Interviewer: A lone methionine sits among lysines and glutamates on one face of our target, a ribosomal protein S10 domain-containing protein from Dothideomycetes. The binder is a nanobody.

The target sequence is: MSSFPLLFTLPPSSRHEIILYESSSKPSLKSLNKLLTSTIASSPNCAEFMAKHKSKDTVESIQEIRVHWSSEGRDRKMWPEYTVVTEENLTAVLEMLRIGVGRDVLEVKVGKAE

The starting nanobody is: EVQLVESGGGLVQPGGSLRLSCAASGFTFSIDANAWYRQAPGKGRELVAGIDFIGSPNYADSVKGRFTISRDNAKNTLYLQMNSLRPEDTAVYYCAAFDVGDGLGTLPIRYWGQGTLVTVSS

Predicted structure:
């Protein structure tokens, strides 16, 4: 079993969190969401988002997960600024994040569940 | 296939209590956001109480202090405890679950139950 550090942020908060991602033969968005959710609920590094940006009047959920690709060492014309994470690309995205530890960041968009 | 089945509705006098249940199959409540909505005759569906993706409850102002949302992970069941019921609480109550799409995208998928009628009348 292998693991790697994974960085994420909760826009529009300027804070980042770092978690240890445990590799799986069968990753899923639901399992990734569960890991992110438990971290967001407990981490002081998510406190700005929780205090300033999370709605208190609506039911919210994770709406979208994006990878923000660092431009460092990459051809800007070949690499998009971000890629939306889907069930189909999740395994590849996770491998790219493992290779690029410390530079590529997940952006976790939270919004109204409906 | 996701199915949500509400139960526990009925006729109750003002000041009384009811406990609504929503049993899920094909979905696990502890993974994402869940809610109770209600629809009174001739009105739109409105949020009553919810548990967001981090497990924090929230309530419509009209029910704060009287209603409690909870979930039982072992039974995969969402609950709404309704106390001090008033005639204006009369409505069909719907269980809703919001799931991050796990096969085709990241947008929440919304599921509804069939509803359970609550009538508060003297």
């Amino acid at each position: 079993m292998s693991s790697f550090p994974l960085l994420f942020t909760l826009p529009p908060s300027s804070r980042h969190e770092i978690i240890l991602y445990e590799s799986s033969s069968k990753p899923s968005l639901k399992s990734l969401n569960k890991l992110l959710t438990s971290t967001i609920a407990s981490s002081p590094n998510c406190a700005e988002f929780m205090a300033k940006h999370k709605s208190k009047d609506t039911v919210e959920s994770i709406q979208e997960i994006r990878v923000h690709w660092s431009s460092e060492g990459r051809d800007r014309k070949m690499w998009p600024e971000y890629t939306v994470v889907t069930e189909e690309n999740l395994t590849a995205v996770l491998e790219m994040l493992r290779i690029g530890v410390g530079r590529d960041v997940l952006e976790v968009k939270v919004g109204k569940a409906e | 296939e996701v199915q949500l089945v509400e139960s526990g509705g009925g006729l109750v006098q003002p000041g009384g209590s009811l406990r609504l249940s929503c049993a899920a199959s094909g979905f696990t409540f502890s993974i994402d956001a869940n809610a109770w909505y209600r629809q009174a005759p001739g009105k739109g569906r409105e949020l009553v109480a919810g548990i967001d993706f981090i497990g924090s409850p929230n309530y419509a102002d009209s029910v704060k202090g009287r209603f409690t949302i909870s979930r039982d992970n072992a039974k995969n069941t969402l609950y709404l405890q309704m106390n001090s019921l008033r005639p204006e609480d009369t409505a069909v109550y719907y269980c809703a679950a919001f799931d991050v799409g796990d096969g085709l995208g990241t947008l929440p998928i919304r599921y509804w139950g069939q509803g359970t009628l609550v009538t508060v009348s003297s």

How do they meet?

Designer: All the structures and binding effects here are computed predictions, and none is measured. Numbering runs sequentially along each chain, without an antibody scheme. In the binder's CDR2, F53 and I54 cover a largely nonpolar patch that includes target I40, A41 and that methionine, M50, while binder D52 pairs with target K54. CDR3 reaches target K30, N33, Q63 and the chain's end.

Interviewer: Each design is compared with its parent, the best one so far. Predict the consequence of R110->K, in CDR3, for target engagement.

Designer: Probably no change in engagement. Lysine rests against target E114 as arginine does, and keeps the positive charge. Binder F98 and T106 lose contact with target E114 and E64 respectively, while binder D52 picks up target E60. The parent keeps R110.

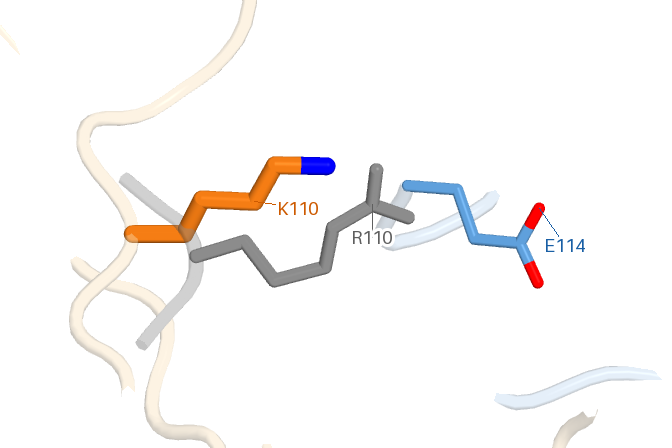
R110->K beside target E114, with the old side chain gray, the new one orange and target residues blue. Dashes in these pictures mark polar contacts in a single prediction; only those that persist from model to model count as bonds in the text.

Interviewer: What would you expect if D102->H were applied to the same loop?

Designer: Expect roughly unchanged binding. The aspartate lies against target K30, which histidine only grazes. That contact seems to matter little, perhaps because the salt bridge to K30 comes from binder D99. D102 stays.

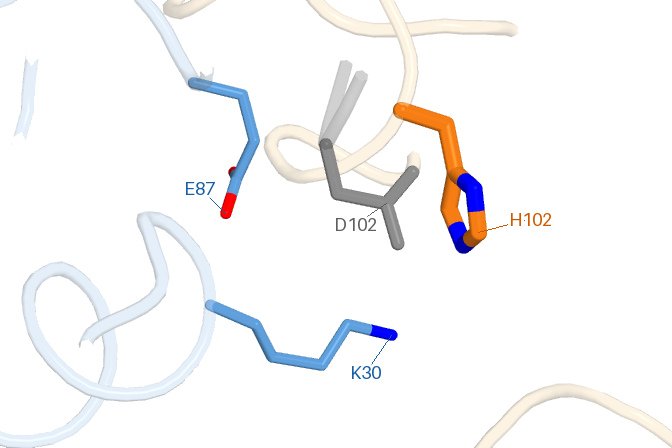
D102->H with target K30 and E87.

Interviewer: How does binding shift, if at all, with F53->K in CDR2?

Designer: It shifts downward in the prediction. The phenylalanine fits among target T37 and I40 on a helix and S61, I62 and V110 on strands, and its backbone hydrogen-bonds to that of target E60. The lysine design has no reliably modelled placement. Putting a charge in this largely nonpolar pocket is probably costly, and F53 is retained.

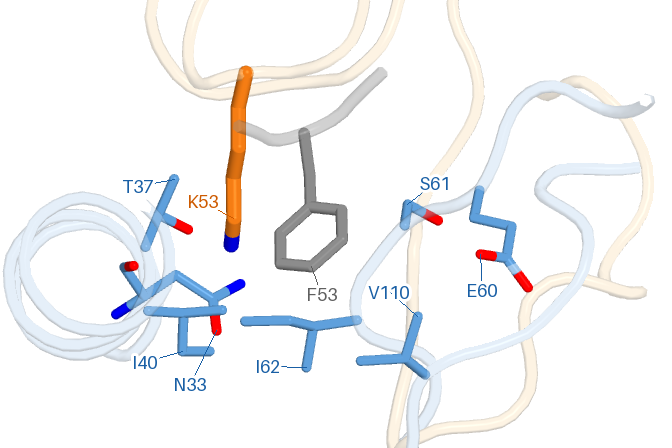
F53->K laid onto the parent's pose, among target T37, I40, E60, I62 and V110.

Interviewer: Give a verdict on G105->W in CDR3: tighter, looser, or same binding?

Designer: Looser, as modelled. The glycine only brushes target L29, and with tryptophan the binding geometry becomes uncertain. The ring may not fit, or the loop may need a backbone shape that glycine adopts easily. The change is dropped.

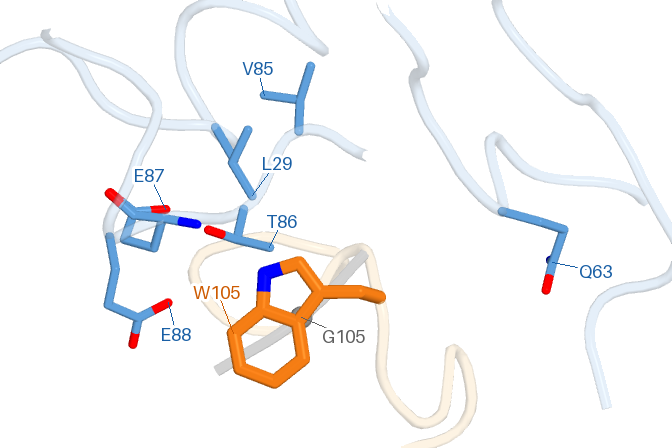
G105->W with target L29, Q63, V85 and E87.

Interviewer: Will D52->G in CDR2 let the binder engage the target more strongly?

Designer: No, about as strongly, by prediction. The salt bridge to target K54 disappears, and glycine scarcely reaches target T58. The binder shifts: its F53 loses target I62 and the backbone bond to E60, though it now leans on E60, and its L47 leaves target V59. In return, binder I54 meets target V110 and binder D99 pairs with target K34. Gains may offset losses, and the parent stands.

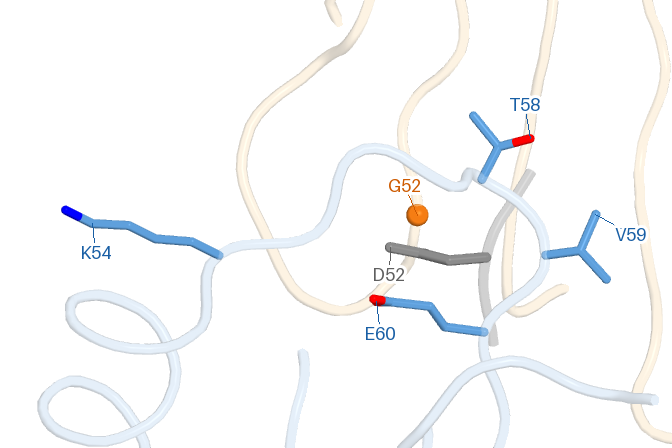
D52->G with target K54, T58, V59 and E60.

Interviewer: Predict the consequence of G50->F, at the start of CDR2.

Designer: Probably weaker engagement. The glycine makes only glancing contact with target V59, and the phenylalanine design cannot be placed with confidence. I infer that the target loop passes too close to admit a ring. G50 remains.

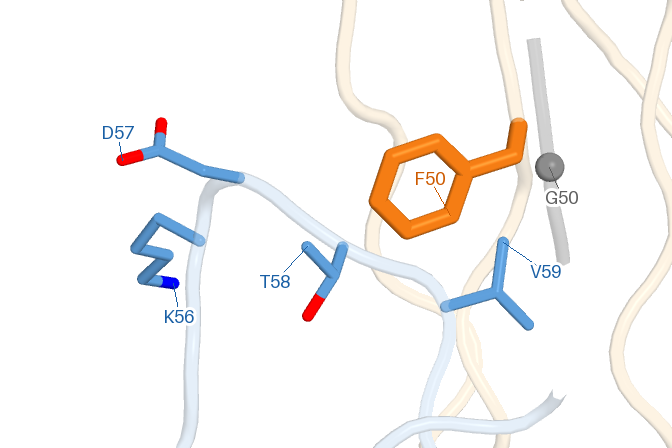
G50->F beside target K56, D57, T58 and V59.

Interviewer: What would you expect from reversing a charge with D52->K?

Designer: Expect about the same binding. The pairing with target K54 is gone, and the binder takes a different pose with its lysine against target T58. Since glycine is tolerated too, that salt bridge looks dispensable in this parent, though both replacements move the binder. Lysine is not adopted.

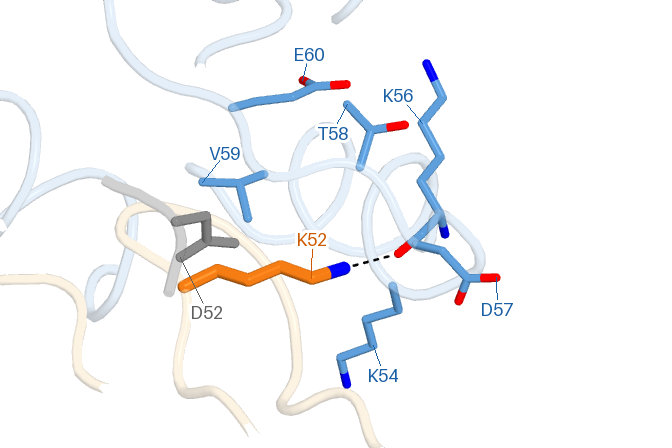
D52->K with target K54, T58, V59 and E60.

Interviewer: Can you tell me how binding shifts, if at all, with G103->V in CDR3?

Designer: Predicted binding shifts downward. The glycine sits at the fringe of target E87 and E88, and no dependable arrangement emerges for valine. A branched, nonpolar side chain could strain the loop or crowd those acidic residues, but the contacts don't settle it. The glycine stays.

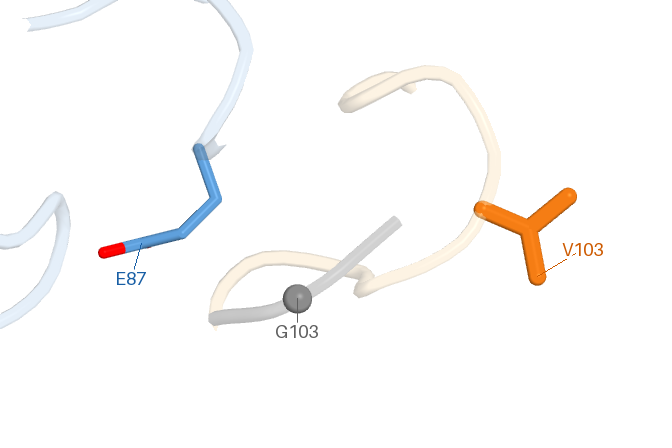
G103->V laid onto the parent's pose, near target E87.

Interviewer: Your verdict on I54->D in CDR2: tighter, looser, or the same?

Designer: Looser, the prediction says. Isoleucine covers target I40, A41 and M50 and touches K54, whereas the aspartate design has no trustworthy pose. A carboxylate would have to shed water against a mostly greasy surface, which probably outweighs any attraction to the lysine. I54 is kept.

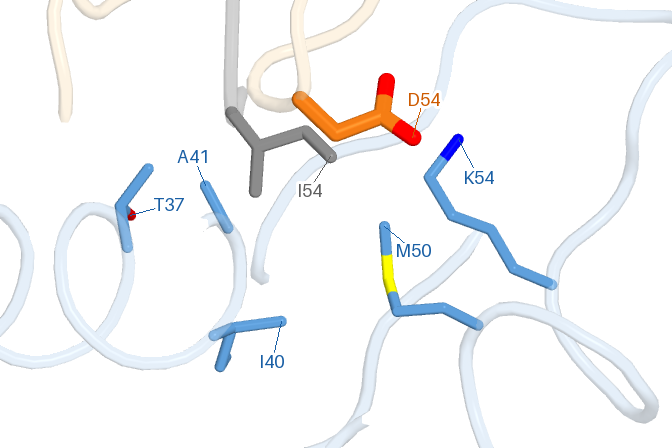
I54->D with target T37, I40, A41, M50 and K54.

Interviewer: Will T106->F in CDR3 let the binder engage more strongly?

Designer: No, less strongly, as computed. Threonine hydrogen-bonds to the backbone of target Q63 and lies against E64. Phenylalanine is much larger and its side chain cannot form such a bond. Either could matter, since its placement is unresolved. The parent is unchanged.

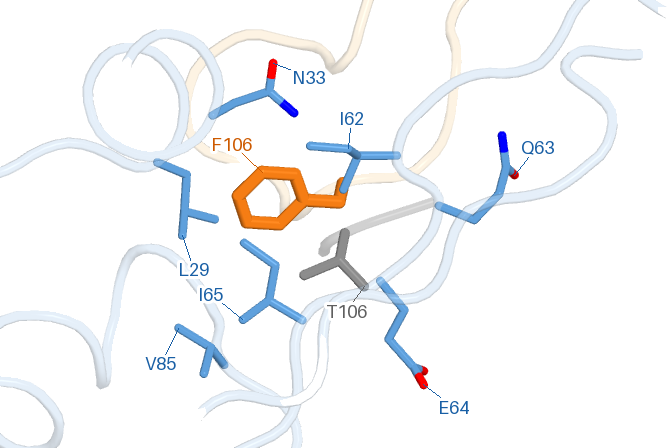
T106->F with target L29, I62, Q63 and E64.

Interviewer: Predict the consequence of T106->Y at that same position.

Designer: Probably weaker engagement, again without a reliable pose. Tyrosine has a hydroxyl, but holds it far beyond where threonine meets the target Q63 backbone. Together, the two aromatic designs suggest that this strand suits a compact neighbour, and T106 stays.

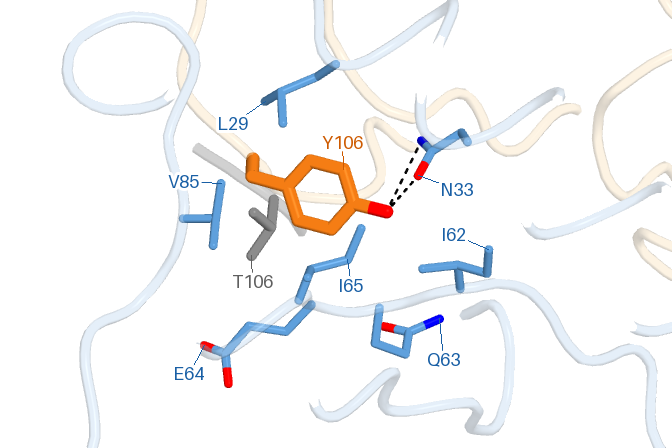
T106->Y with target L29, I62, Q63 and E64.

Interviewer: What would you expect if I31->D were applied to CDR1?

Designer: Expect stronger binding, probably. Isoleucine has no consistent partner on the target, while aspartate forms a salt bridge with K34 on the target helix. An idle position now complements a positive charge, which plausibly explains the gain. Elsewhere, binder D52, F53 and V100 gain contact with target V59, K54 and L29 respectively, and binder T106 loses target E64. This design becomes the parent.

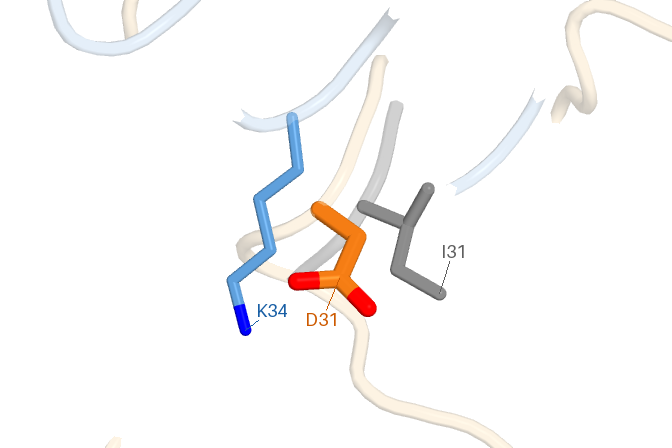
I31->D beside target K34.

Interviewer: With D31 in place, how does binding shift, if at all, with G50->I?

Designer: It shifts sharply downward in the prediction. Glycine just skims target V59, and the isoleucine design finds no convincing placement. A nonpolar side chain might seem a natural partner for valine, but both a ring and a branched chain fare badly here, which suggests a lack of room. G50 is retained.

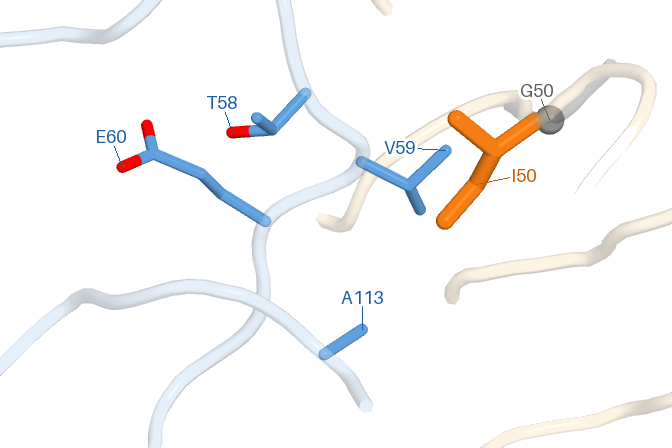
G50->I laid onto the parent's pose, with target T58, V59, E60 and A113.

Interviewer: Give a verdict on D52->N: tighter, looser, or same binding?

Designer: Tighter, as modelled. Asparagine gives up the salt bridge to target K54, stays against V59 and E60, and adds a hydrogen bond to E60. Binder F53 and I54 also leave K54, while F53 gains target M50, binder L47 gains target T58, and binder N58 bonds to the backbone of target S55. Removing a negative charge beside E60 may help, but glycine and lysine do that without benefit. The likelier advantage is an amide that keeps aspartate's shape and can donate a hydrogen bond. N52 joins D31 in the parent.

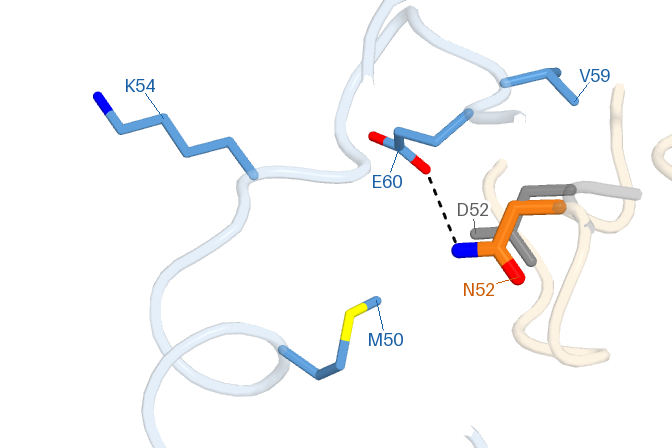
D52->N with target M50, K54, V59 and E60.

Interviewer: Will I54->L let this binder engage the target more strongly?

Designer: No, less strongly, by prediction. Leucine still meets target I40, A41 and M50 and even adds T37, but binder N52 loses contact with target V59. Moving the side chain's branch point may nudge CDR2 out of its fit, so touching more residues need not mean fitting better. Isoleucine stays.

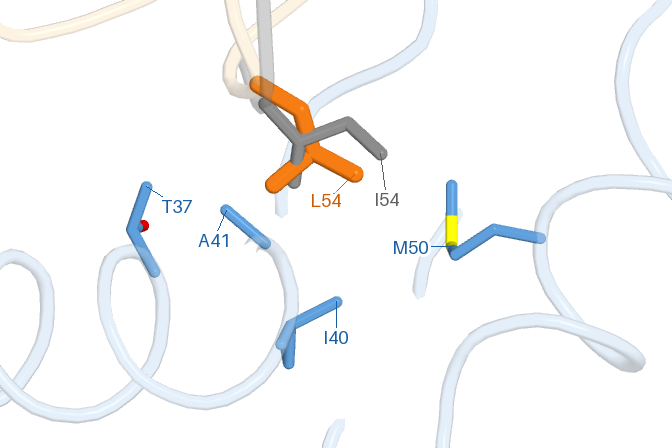
I54->L with target T37, I40, A41 and M50.

Interviewer: Predict the consequence of N52->K for engagement.

Designer: Probably much weaker engagement. The hydrogen bond to target E60 and the packing against V59 and E60 are lost. The binder sits differently, with lysine touching target T58 and bonding to the S55 backbone. Lysine roughly matches aspartate in the earlier parent, but here it displaces an apparently better-suited residue, in a binder that also carries D31. N52 is kept.

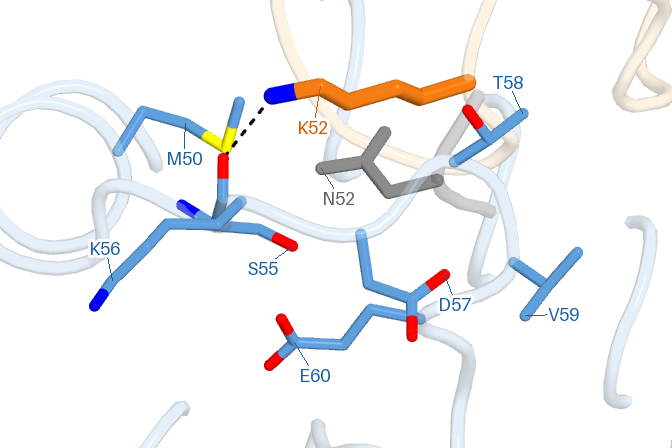
N52->K with target S55, T58, V59 and E60.

Interviewer: What would you expect from F98->W in CDR3?

Designer: Expect stronger binding, most likely. In the parent, phenylalanine rests only on target A113, while tryptophan spans V59, A113 and E114. The larger ring seems to bridge the target's loop and its chain end. Target V59 also gains binder A33 as a neighbour and loses binder L47. W98 is carried forward.

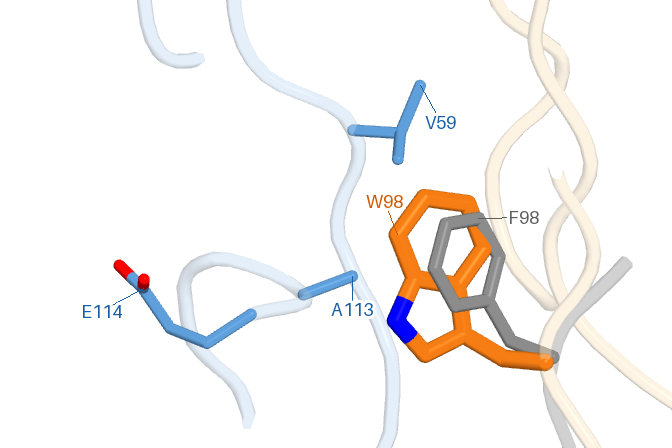
F98->W with target V59, A113 and E114.

Interviewer: How does binding shift, if at all, with F53->H?

Designer: Computed binding shifts far downward. Phenylalanine is surrounded by target T37, I40, M50, E60, S61, I62 and V110, and keeps its backbone bond to E60. With histidine the binder adopts another pose, and the ring lies against target K34, L35 and S38, hydrogen-bonding to S38. Taken with the lysine result, this suggests that the pocket needs a nonpolar occupant and that a ring alone is insufficient. F53 stays.

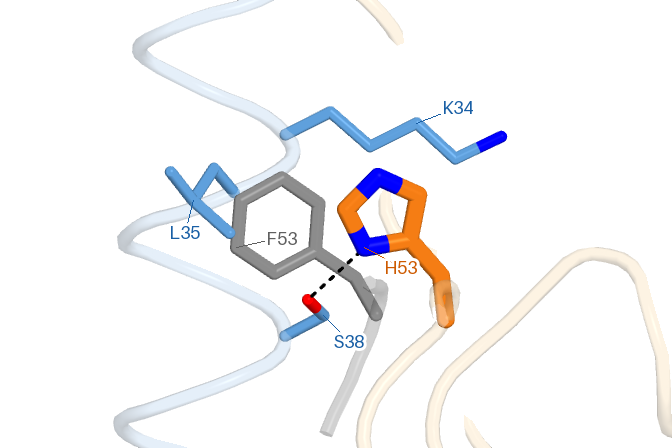
F53->H with the parent laid onto the new pose, beside target K34, L35 and S38.

Interviewer: Which design comes out best overall?

Designer: The one combining I31->D, D52->N and F98->W, which is predicted to bind far better than the start.

Its sequence is: EVQLVESGGGLVQPGGSLRLSCAASGFTFSDDANAWYRQAPGKGRELVAGINFIGSPNYADSVKGRFTISRDNAKNTLYLQMNSLRPEDTAVYYCAAWDVGDGLGTLPIRYWGQGTLVTVSS

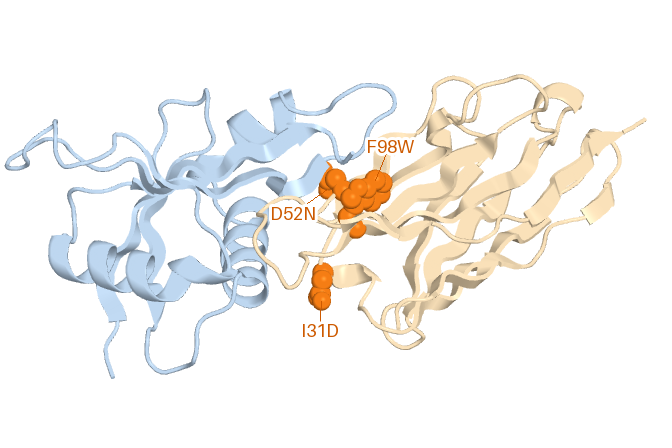
The whole final complex, with the target pale blue, the binder pale orange and the side chains that differ from the start as orange spheres.

Interviewer: So what does this target want from a binder?

Designer: The predictions favor a nonpolar core in CDR2, with phenylalanine at 53 between the target's helix and strands, and isoleucine at 54 over target I40, A41 and M50. Beside that core they favor a neutral amide at binder position 52 to bond with target E60, and a broad aromatic at 98 reaching target V59, A113 and E114. Acidic residues suit the helix lysines, with binder D31 facing target K34 and binder D99 facing target K30, although no design varies D99.

They disfavor charged or polar replacements in the core, and even leucine at 54. They also argue against bulk at binder glycines 50, 103 and 105, and against aromatic rings in place of T106. Binder positions 102 and 110 look more forgiving, accepting histidine and lysine respectively with little predicted effect on binding.